# Side-chain requirements of a minibinder against a Streptomyces ANTAR domain-containing protein

A largely helical surface of small and aliphatic residues, interspersed with a few polar and charged groups, sets a binder a double problem. It must cover the nonpolar atoms closely enough to exclude water, yet leave each charge with either solvent or a partner. The site considered here, on an ANTAR domain-containing protein from Streptomyces, is of this kind.

Target sequence: MSTDANTSATSMSATSTSAPAAGENEAVAELQGEVEQLRQAVWAHATVDQAIGVIVALGRLSPEAAWDVIRNASMHTNTKLRDVAQQIITFATTGDVPKEFRREIKRQMQREQESAARTTAEQ

Starting minibinder, 67 residues: DSSLSDEERFERSYALALKIAKANGVDPEKYKDELRDVVERLRGFEPRRYAYMLLGFFLVLAARAKQ

Computed backbone of the complex, before any changes:
């Protein structure tokens, strides 16, 4: 009788081939893809907020005006909002960004600074 | 977290941002007045967003400190 238990263990090779089927692997892959999309969305939002903080520091702008800098730069360069934000962070940390990008961000910051000053002067 | 007031959530987010800034060579006491101004401008935002905005602000300060 104990030998029959060993015989069952000997047939384990058949049970090892019944491990996760292709359908289960496909379901796991779908869940992993969904998790990655959520991670990317969280990173994108965090990146934009960090870029807002960078522009607040560099331009001495309100957070709302800093957002306008990022948005307008994205529109003017036809560049995704997240990519503009990432380049702003790179500019603040290493400075390794294209000269044209630096000029665009500085231009937008100056526009917002001048707009804020004019709004205060107008009644 | 659900039991925390907005002020407590703000303080925790600020403490986290400070830890990250110090790890990157930023001395918060050197920039105390600038931090006060930024805190007031950001007070109305959700604490998580505020922490990320503060991190961006501290990245600029860290870069200035290294120049």
């Amino acid at each position: 009788m104990s030998t029959d238990a060993n015989t069952s263990a000997t047939s384990m090779s058949a049970t090892s081939t019944s491990a996760p089927a292709a359908g289960e692997n496909e379901a796991v892959a779908e869940l992993q893809g969904e998790v990655e999309q959520l991670r990317q969305a969280v990173w994108a939002h965090a990146t934009v907020d960090q870029a807002i903080g960078v522009i607040v520091a560099l331009g001495r702008l309100s957070p709302e005006a800093a957002w306008d800098v990022i948005r307008n730069a994205s529109m003017h360069t036809n560049t995704k909002l997240r990519d503009v934000a990432q380049q702003i962070i790179t500019f603040a940390t290493t400075g390794d960004v294209p000269k044209e990008f630096r000029r665009e961000i500085k231009r937008q910051m100056q526009r917002e600074q001048e707009s804020a000053a004019r709004t205060t002067a107008e009644q | 977290d659900s039991s925390l007031s907005d002020e407590e959530r703000f303080e925790r987010s600020y403490a986290l941002a400070l830890k990250i800034a110090k790890a990157n060579g930023v001395d918060p006491e050197k920039y105390k007045d600038e931090l006060r101004d930024v805190v007031e401008r950001l007070r109305g935002f959700e604490p998580r967003r505020y922490a990320y905005m503060l991190l961006g602000f501290f990245l600029v300060l860290a870069a200035r400190a290294k120049q």

All structures and binding changes are computed from modelled interfaces rather than measured. Each mutant is made from, and compared with, the baseline, meaning the best design up to that point.

The starting binder engages the target mainly through its third helix. Near one end, binder R49 forms a salt bridge with target D49, and binder M53 rests against target D49 and I52. Further along, binder F57 meets target A57, and binder V60 covers target V54, A57 and L58. Binder L42, in helix 2, and F45, in the following loop, both lie against target P63.

## Helix 3 and the preceding loop

The V60L mutant is predicted to bind about as strongly as the baseline. In helix 3, valine contacts target V54, A57 and L58, whereas the longer leucine keeps L58 and reaches target A92. Binder V38 and R41 gain contacts, but binder L59 leaves target T93 and binder R64 loses its hydrogen bond to the backbone of target A57. Gains and losses appear to cancel, and valine stays.

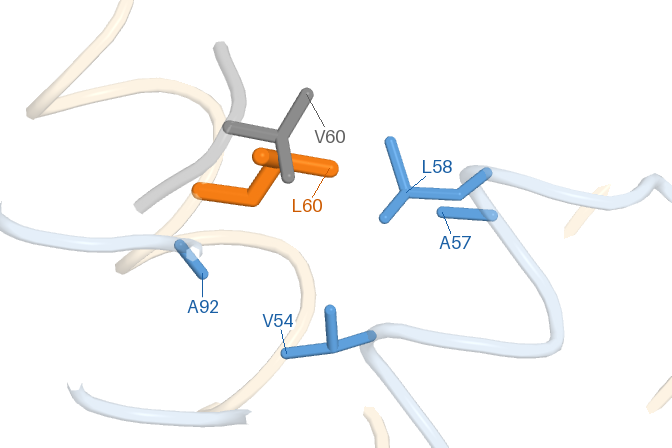
V60L near target V54, A57, L58 and A92, with the old binder laid onto the new pose, the old side chain in gray, the new one in orange and target residues in blue. Only one of the repeated predictions is pictured each time, with dashes for its possible hydrogen bonds; only those that persist from model to model count as bonds in the text.

For F45I with Y52F, the binding prediction is a gain. Isoleucine preserves the loop's contact with target P63, while binder residue 52 in helix 3, now without its hydroxyl, moves from target A46 and Q50 to the less polar V42 and A46. Helix 2 also engages: binder D37 forms a salt bridge with target R60, and binder R41 meets target V56 and hydrogen-bonds to the R60 backbone, although the hydrogen bond from binder R64 is lost. Neither mutation can be credited alone, and both enter the baseline.

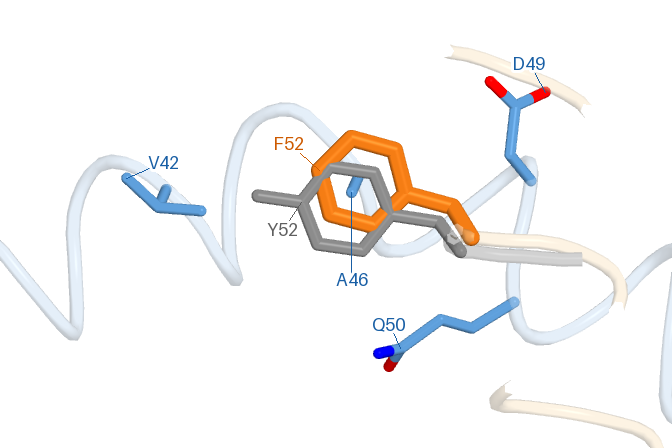
Y52F with target V42, A46, D49 and Q50.

## Helix 2 and the neighbouring face of helix 3

For R41E, the computed verdict is an impaired binder. The helix 2 arginine lies along target V56 and R60 and hydrogen-bonds to the R60 backbone, despite the closeness of two positive charges. Glutamate might seem the better partner, but it contacts only target P63, and the salt bridge from binder D37 disappears. A carboxylate cannot donate a hydrogen bond to a backbone carbonyl, which may matter more here than relieving repulsion. Arginine is retained.

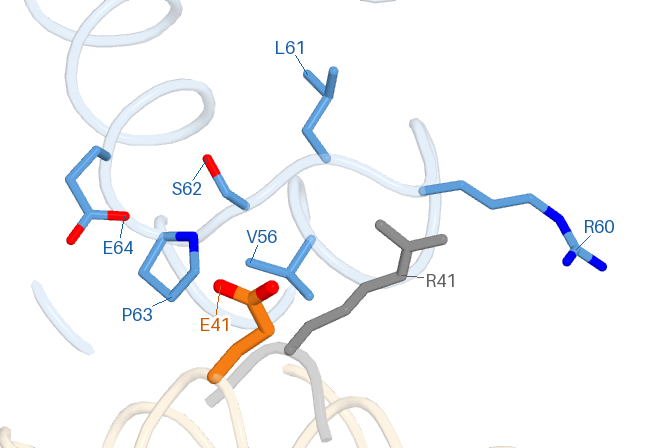
R41E with target V56, R60, L61, S62, P63 and E64.

The predicted effect of D37P with F57L is to reduce binding greatly. Proline removes the salt bridge to target R60 and may distort helix 2, since it lacks a backbone amide hydrogen. In helix 3, phenylalanine rests against target A57, whereas leucine only grazes target G53, V54 and A57. Either change could be responsible, and neither is kept.

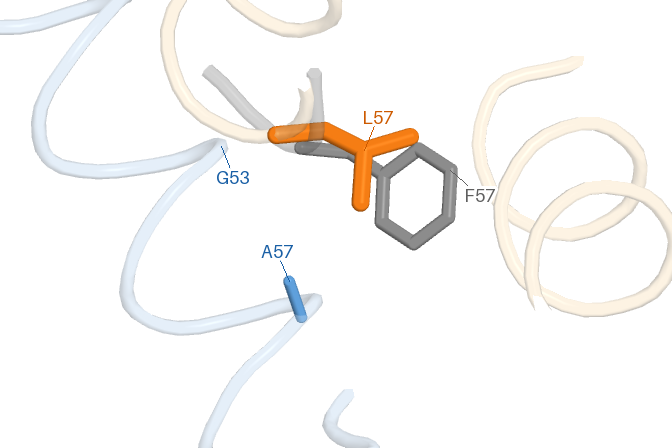
F57L with target G53 and A57.

The M53L mutant is expected to bind far less strongly than the baseline. Methionine extends from helix 3 to target D49 and I52; with leucine, the binder cannot be placed reliably, so its contacts are unknown. Both side chains are hydrophobic and similar in size, which suggests that the flexible, unbranched shape of methionine matters. Methionine stays.

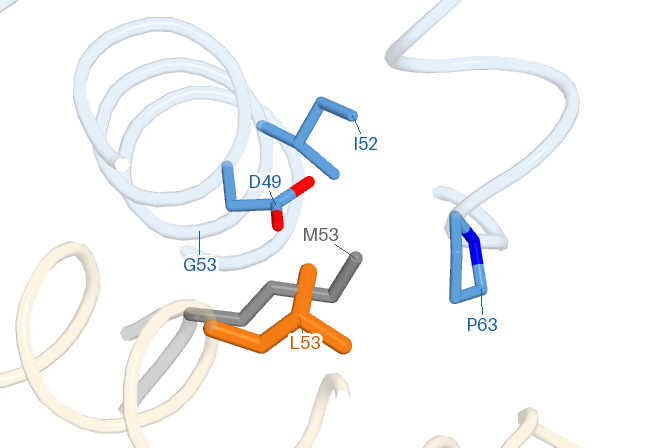
M53L laid onto the earlier design's pose, with target D49, I52, G53 and P63.

The prediction for R41Y is a large loss of binding. The arginine's contacts with target V56 and R60 give way to a complex of uncertain geometry, and the mutation is dropped. Tyrosine, like glutamate, plausibly lacks the right combination for this helix 2 position, a long flexible stem ending in a hydrogen-bond donor.

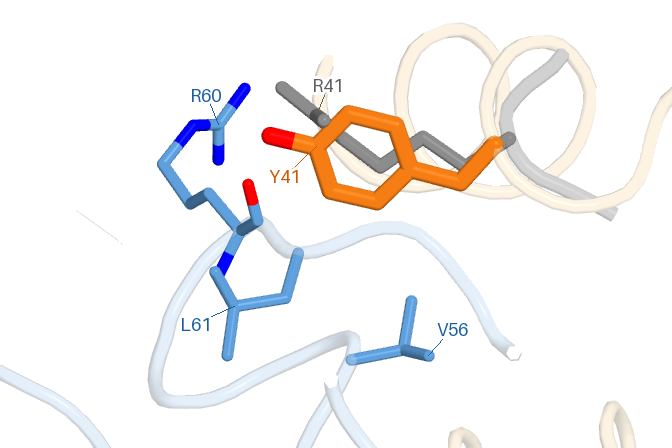
R41Y laid onto the earlier design's pose, with target V56, R60 and L61.

For R49Y, the modelled verdict is a severely impaired binder. This helix 3 arginine both leans on target D49 and pairs with its charge, while the tyrosine mutant has no dependable binding orientation. Removing the counter-charge from a partly covered carboxylate is a likely cause, and arginine remains.

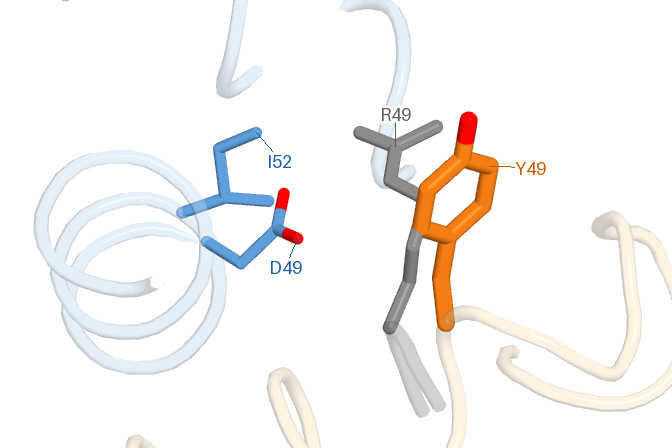
R49Y laid onto the earlier design's pose, with target D49 and I52.

## Along the length of helix 3

What A63V does to predicted binding is improve it. Alanine, late in helix 3, only brushes target A92, and valine makes similarly light contact with target A92 and T93. The binder shifts, however: its F57 gains target V56 and its R64 regains the hydrogen bond to the target A57 backbone, while its D37 loses the salt bridge and its R41 leaves target V56. The benefit may therefore come from reseating the binder more than from the valine's own contacts. A63V is carried forward.

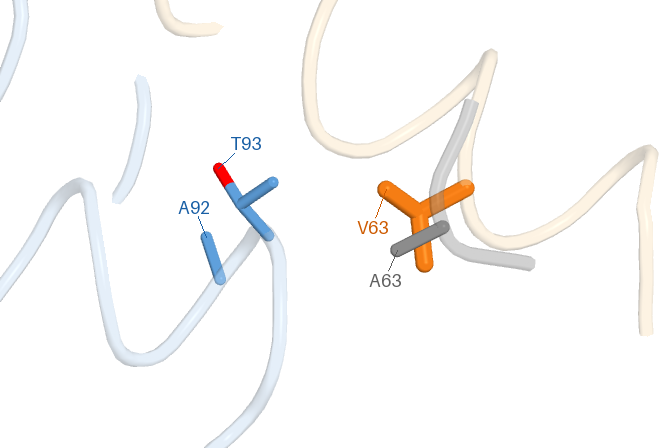
A63V with target A92 and T93.

The mutant combining F52N and M53S is predicted to bind far more weakly than the baseline. These helix 3 neighbours together cover target A46, D49, Q50 and I52, and their replacement leaves no well-defined complex. Shorter, polar side chains probably give up nonpolar contact and cost more to desolvate, though the two effects cannot be separated. Both mutations are discarded.

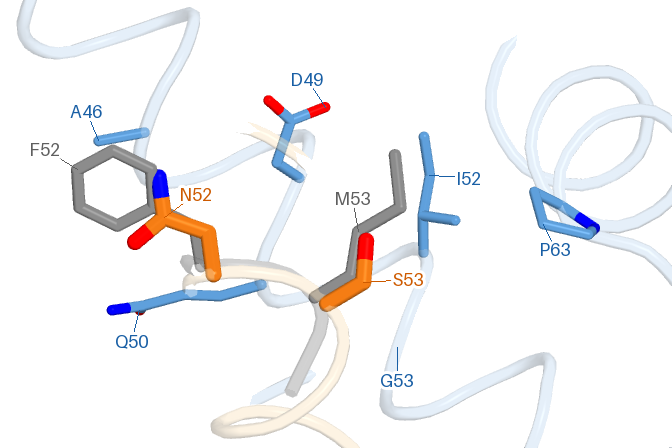
F52N and M53S laid onto the earlier design's pose, with target A46, D49, Q50, I52, G53 and P63.

The computed result for G56A is a large loss of binding. Binder G56 lightly touches target Q50, G53 and V54, and with alanine the binder's placement becomes unreliable. Alanine normally stabilizes a helix relative to glycine, so the likelier explanation is steric: helix 3 may pass too close to the target to admit even a methyl group. Glycine is kept.

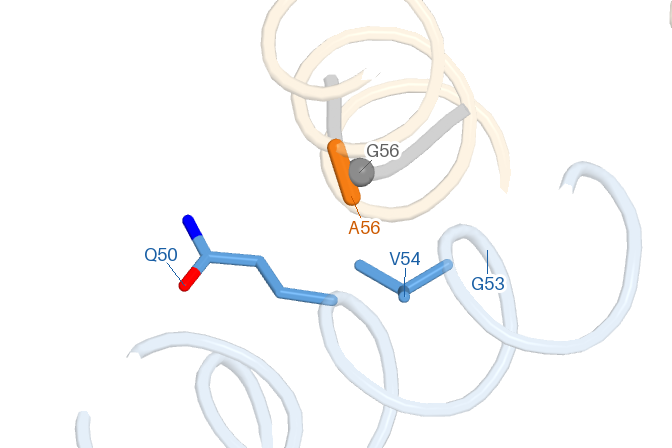
G56A with target Q50, G53 and V54.

For F57V, the predicted verdict is a weaker binder. The ring spans target G53, V56 and A57, but valine reaches only G53 and A57. Binder R41 recovers target V56, while binder F52 loses target Q50 and binder R64 loses its hydrogen bond. The smaller side chain apparently covers this nonpolar patch less well, and phenylalanine stays.

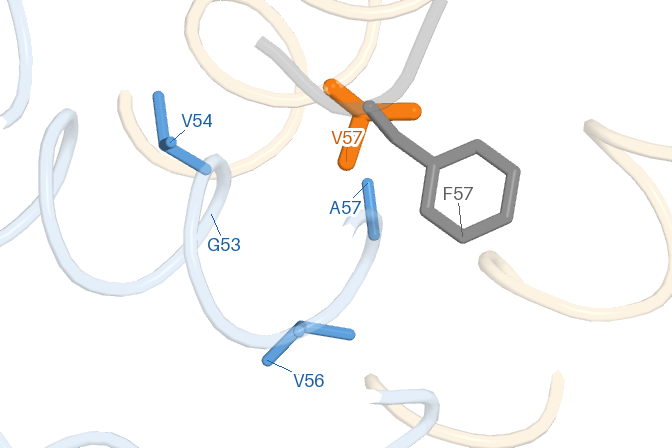
F57V with target G53, V54, V56 and A57.

The expected effect of M53H with V60Q is to reduce binding sharply. A rigid, polar ring replaces the methionine on target D49 and I52, and an amide replaces the valine on target V54, A57 and L58. No trustworthy arrangement of the complex results. Burying polar groups could be costly at either helix 3 position, and the pair is rejected.

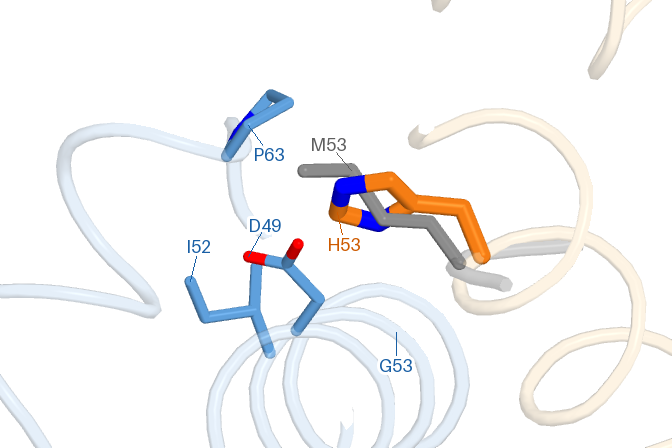
M53H with target D49, I52, G53 and P63.

The F52P mutant is modelled as binding more strongly than the baseline. Proline keeps the ring's contacts with target A46 and D49 but gives up target Q50. Binder L42 gains target P63, whereas binder R41 loses its close packing with target R60 and binder R64 its hydrogen bond. These contacts do not readily explain the gain. Proline is often tolerated near the start of a helix and may favor a useful backbone shape early in helix 3. It joins the baseline.

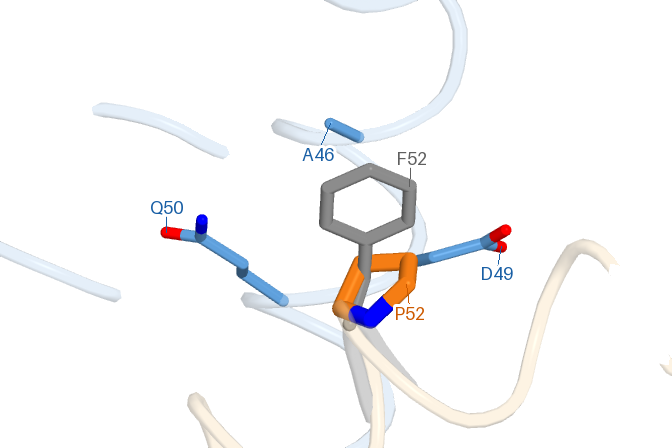
F52P with target A46, D49 and Q50.

For R49V with L59E, the binding prediction is a heavy loss. Valine cannot form the salt bridge with target D49, and glutamate puts a charge where leucine lies against target T93. The mutant's position on the target is uncertain. The result agrees with R49Y in suggesting a need for the arginine, but either helix 3 mutation may contribute, and neither is adopted.

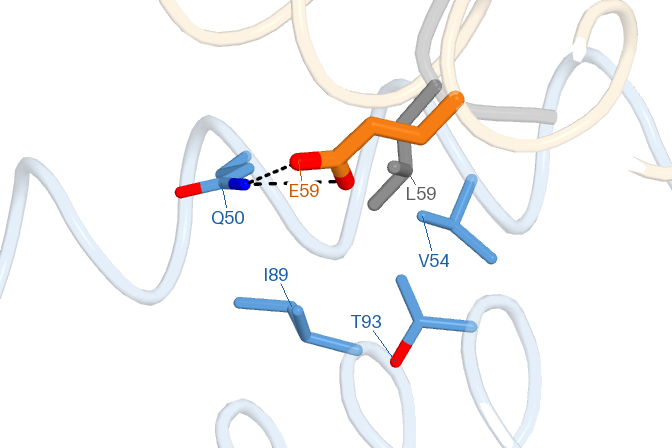
L59E with target Q50, V54, I89 and T93.

For G56D with R64L, the computed verdict is a greatly impaired binder. In the baseline, binder G56 skims target Q50, G53 and V54, and binder R64 only just reaches target L58; the mutant yields no reliable complex. Given the result with alanine, a larger, charged residue at binder position 56 is the likelier cause, although R64L is not tested alone. The baseline is unchanged.

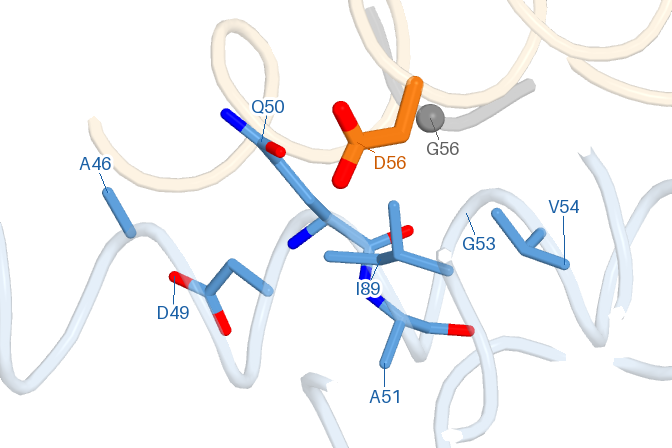
G56D laid onto the earlier design's pose, with target residues including D49, Q50, G53 and V54.

## Helix 1 and the margins of the interface

What F10R and K19E together do to predicted binding is improve it. Both lie in helix 1, and neither position has a persistent target contact before or after. Binder R41 nevertheless settles back against target V56 and R60. The effect seems indirect, perhaps through helix arrangement or charge distribution, and cannot be assigned to one mutation. Both are carried forward.

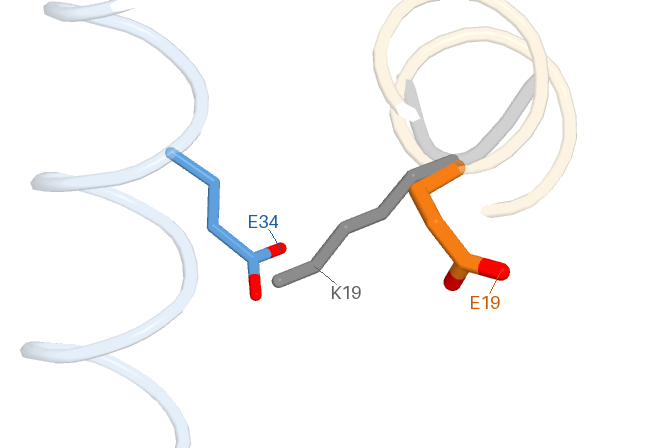
K19E with target E34, the old binder laid onto the new pose.

The L55F mutant is predicted to bind about as strongly as the baseline. Although this helix 3 leucine touches target Q50 in the starting design, it now has no lasting target contact, and phenylalanine makes none either. The extra bulk apparently adds nothing to the interface, so leucine stays.

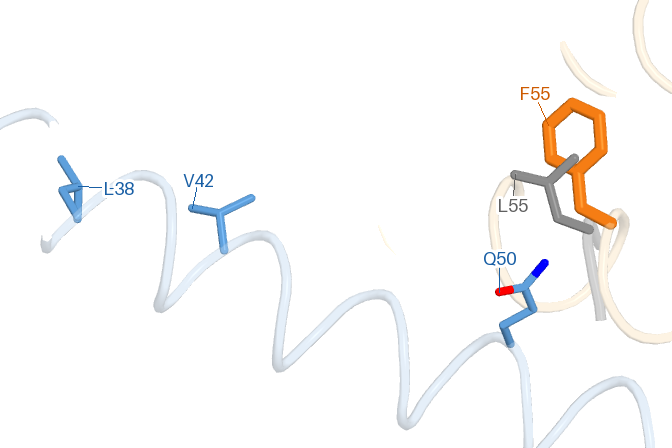
L55F with target L38, V42 and Q50.

## The interface as a whole

The best design carries F10R, K19E, F45I, Y52P (by way of phenylalanine) and A63V. It is predicted to bind far better than the starting design, and its interface is modelled with confidence.

Final sequence: DSSLSDEERRERSYALALEIAKANGVDPEKYKDELRDVVERLRGIEPRRYAPMLLGFFLVLAVRAKQ

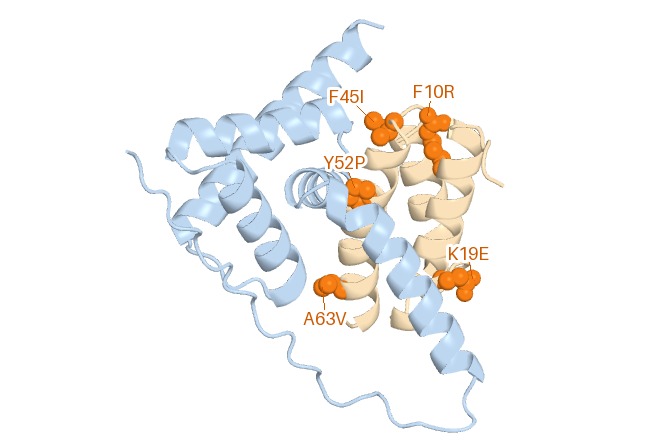
The final complex, with the target in pale blue, the binder in pale orange and side chains that differ from the start as orange spheres.

The predictions favor a helix that lies close against the target, with glycine at binder position 56 and shape-matched nonpolar side chains around it. These are a flexible methionine at 53 for target D49 and I52, an aromatic ring at 57 for target V56 and A57, and an aliphatic residue at 60 near target L58, where valine and leucine fare alike. Binder L59 on target T93, and binder L42 and I45 on target P63, extend this surface, though none is tested alone.

Arginines flank that core: binder R49 pairs with target D49, and binder R41 hydrogen-bonds to the backbone of target R60 despite their like charges. The predictions also favor proline at binder position 52, valine at 63 and the helix 1 pair R10 and E19, probably for indirect reasons. They disfavor adding a side chain at binder position 56, shrinking the ring at 57, replacing either interface arginine, and exchanging methionine 53 even for leucine. Polar substitutions on the nonpolar face are also best avoided, although that evidence comes only from paired mutations.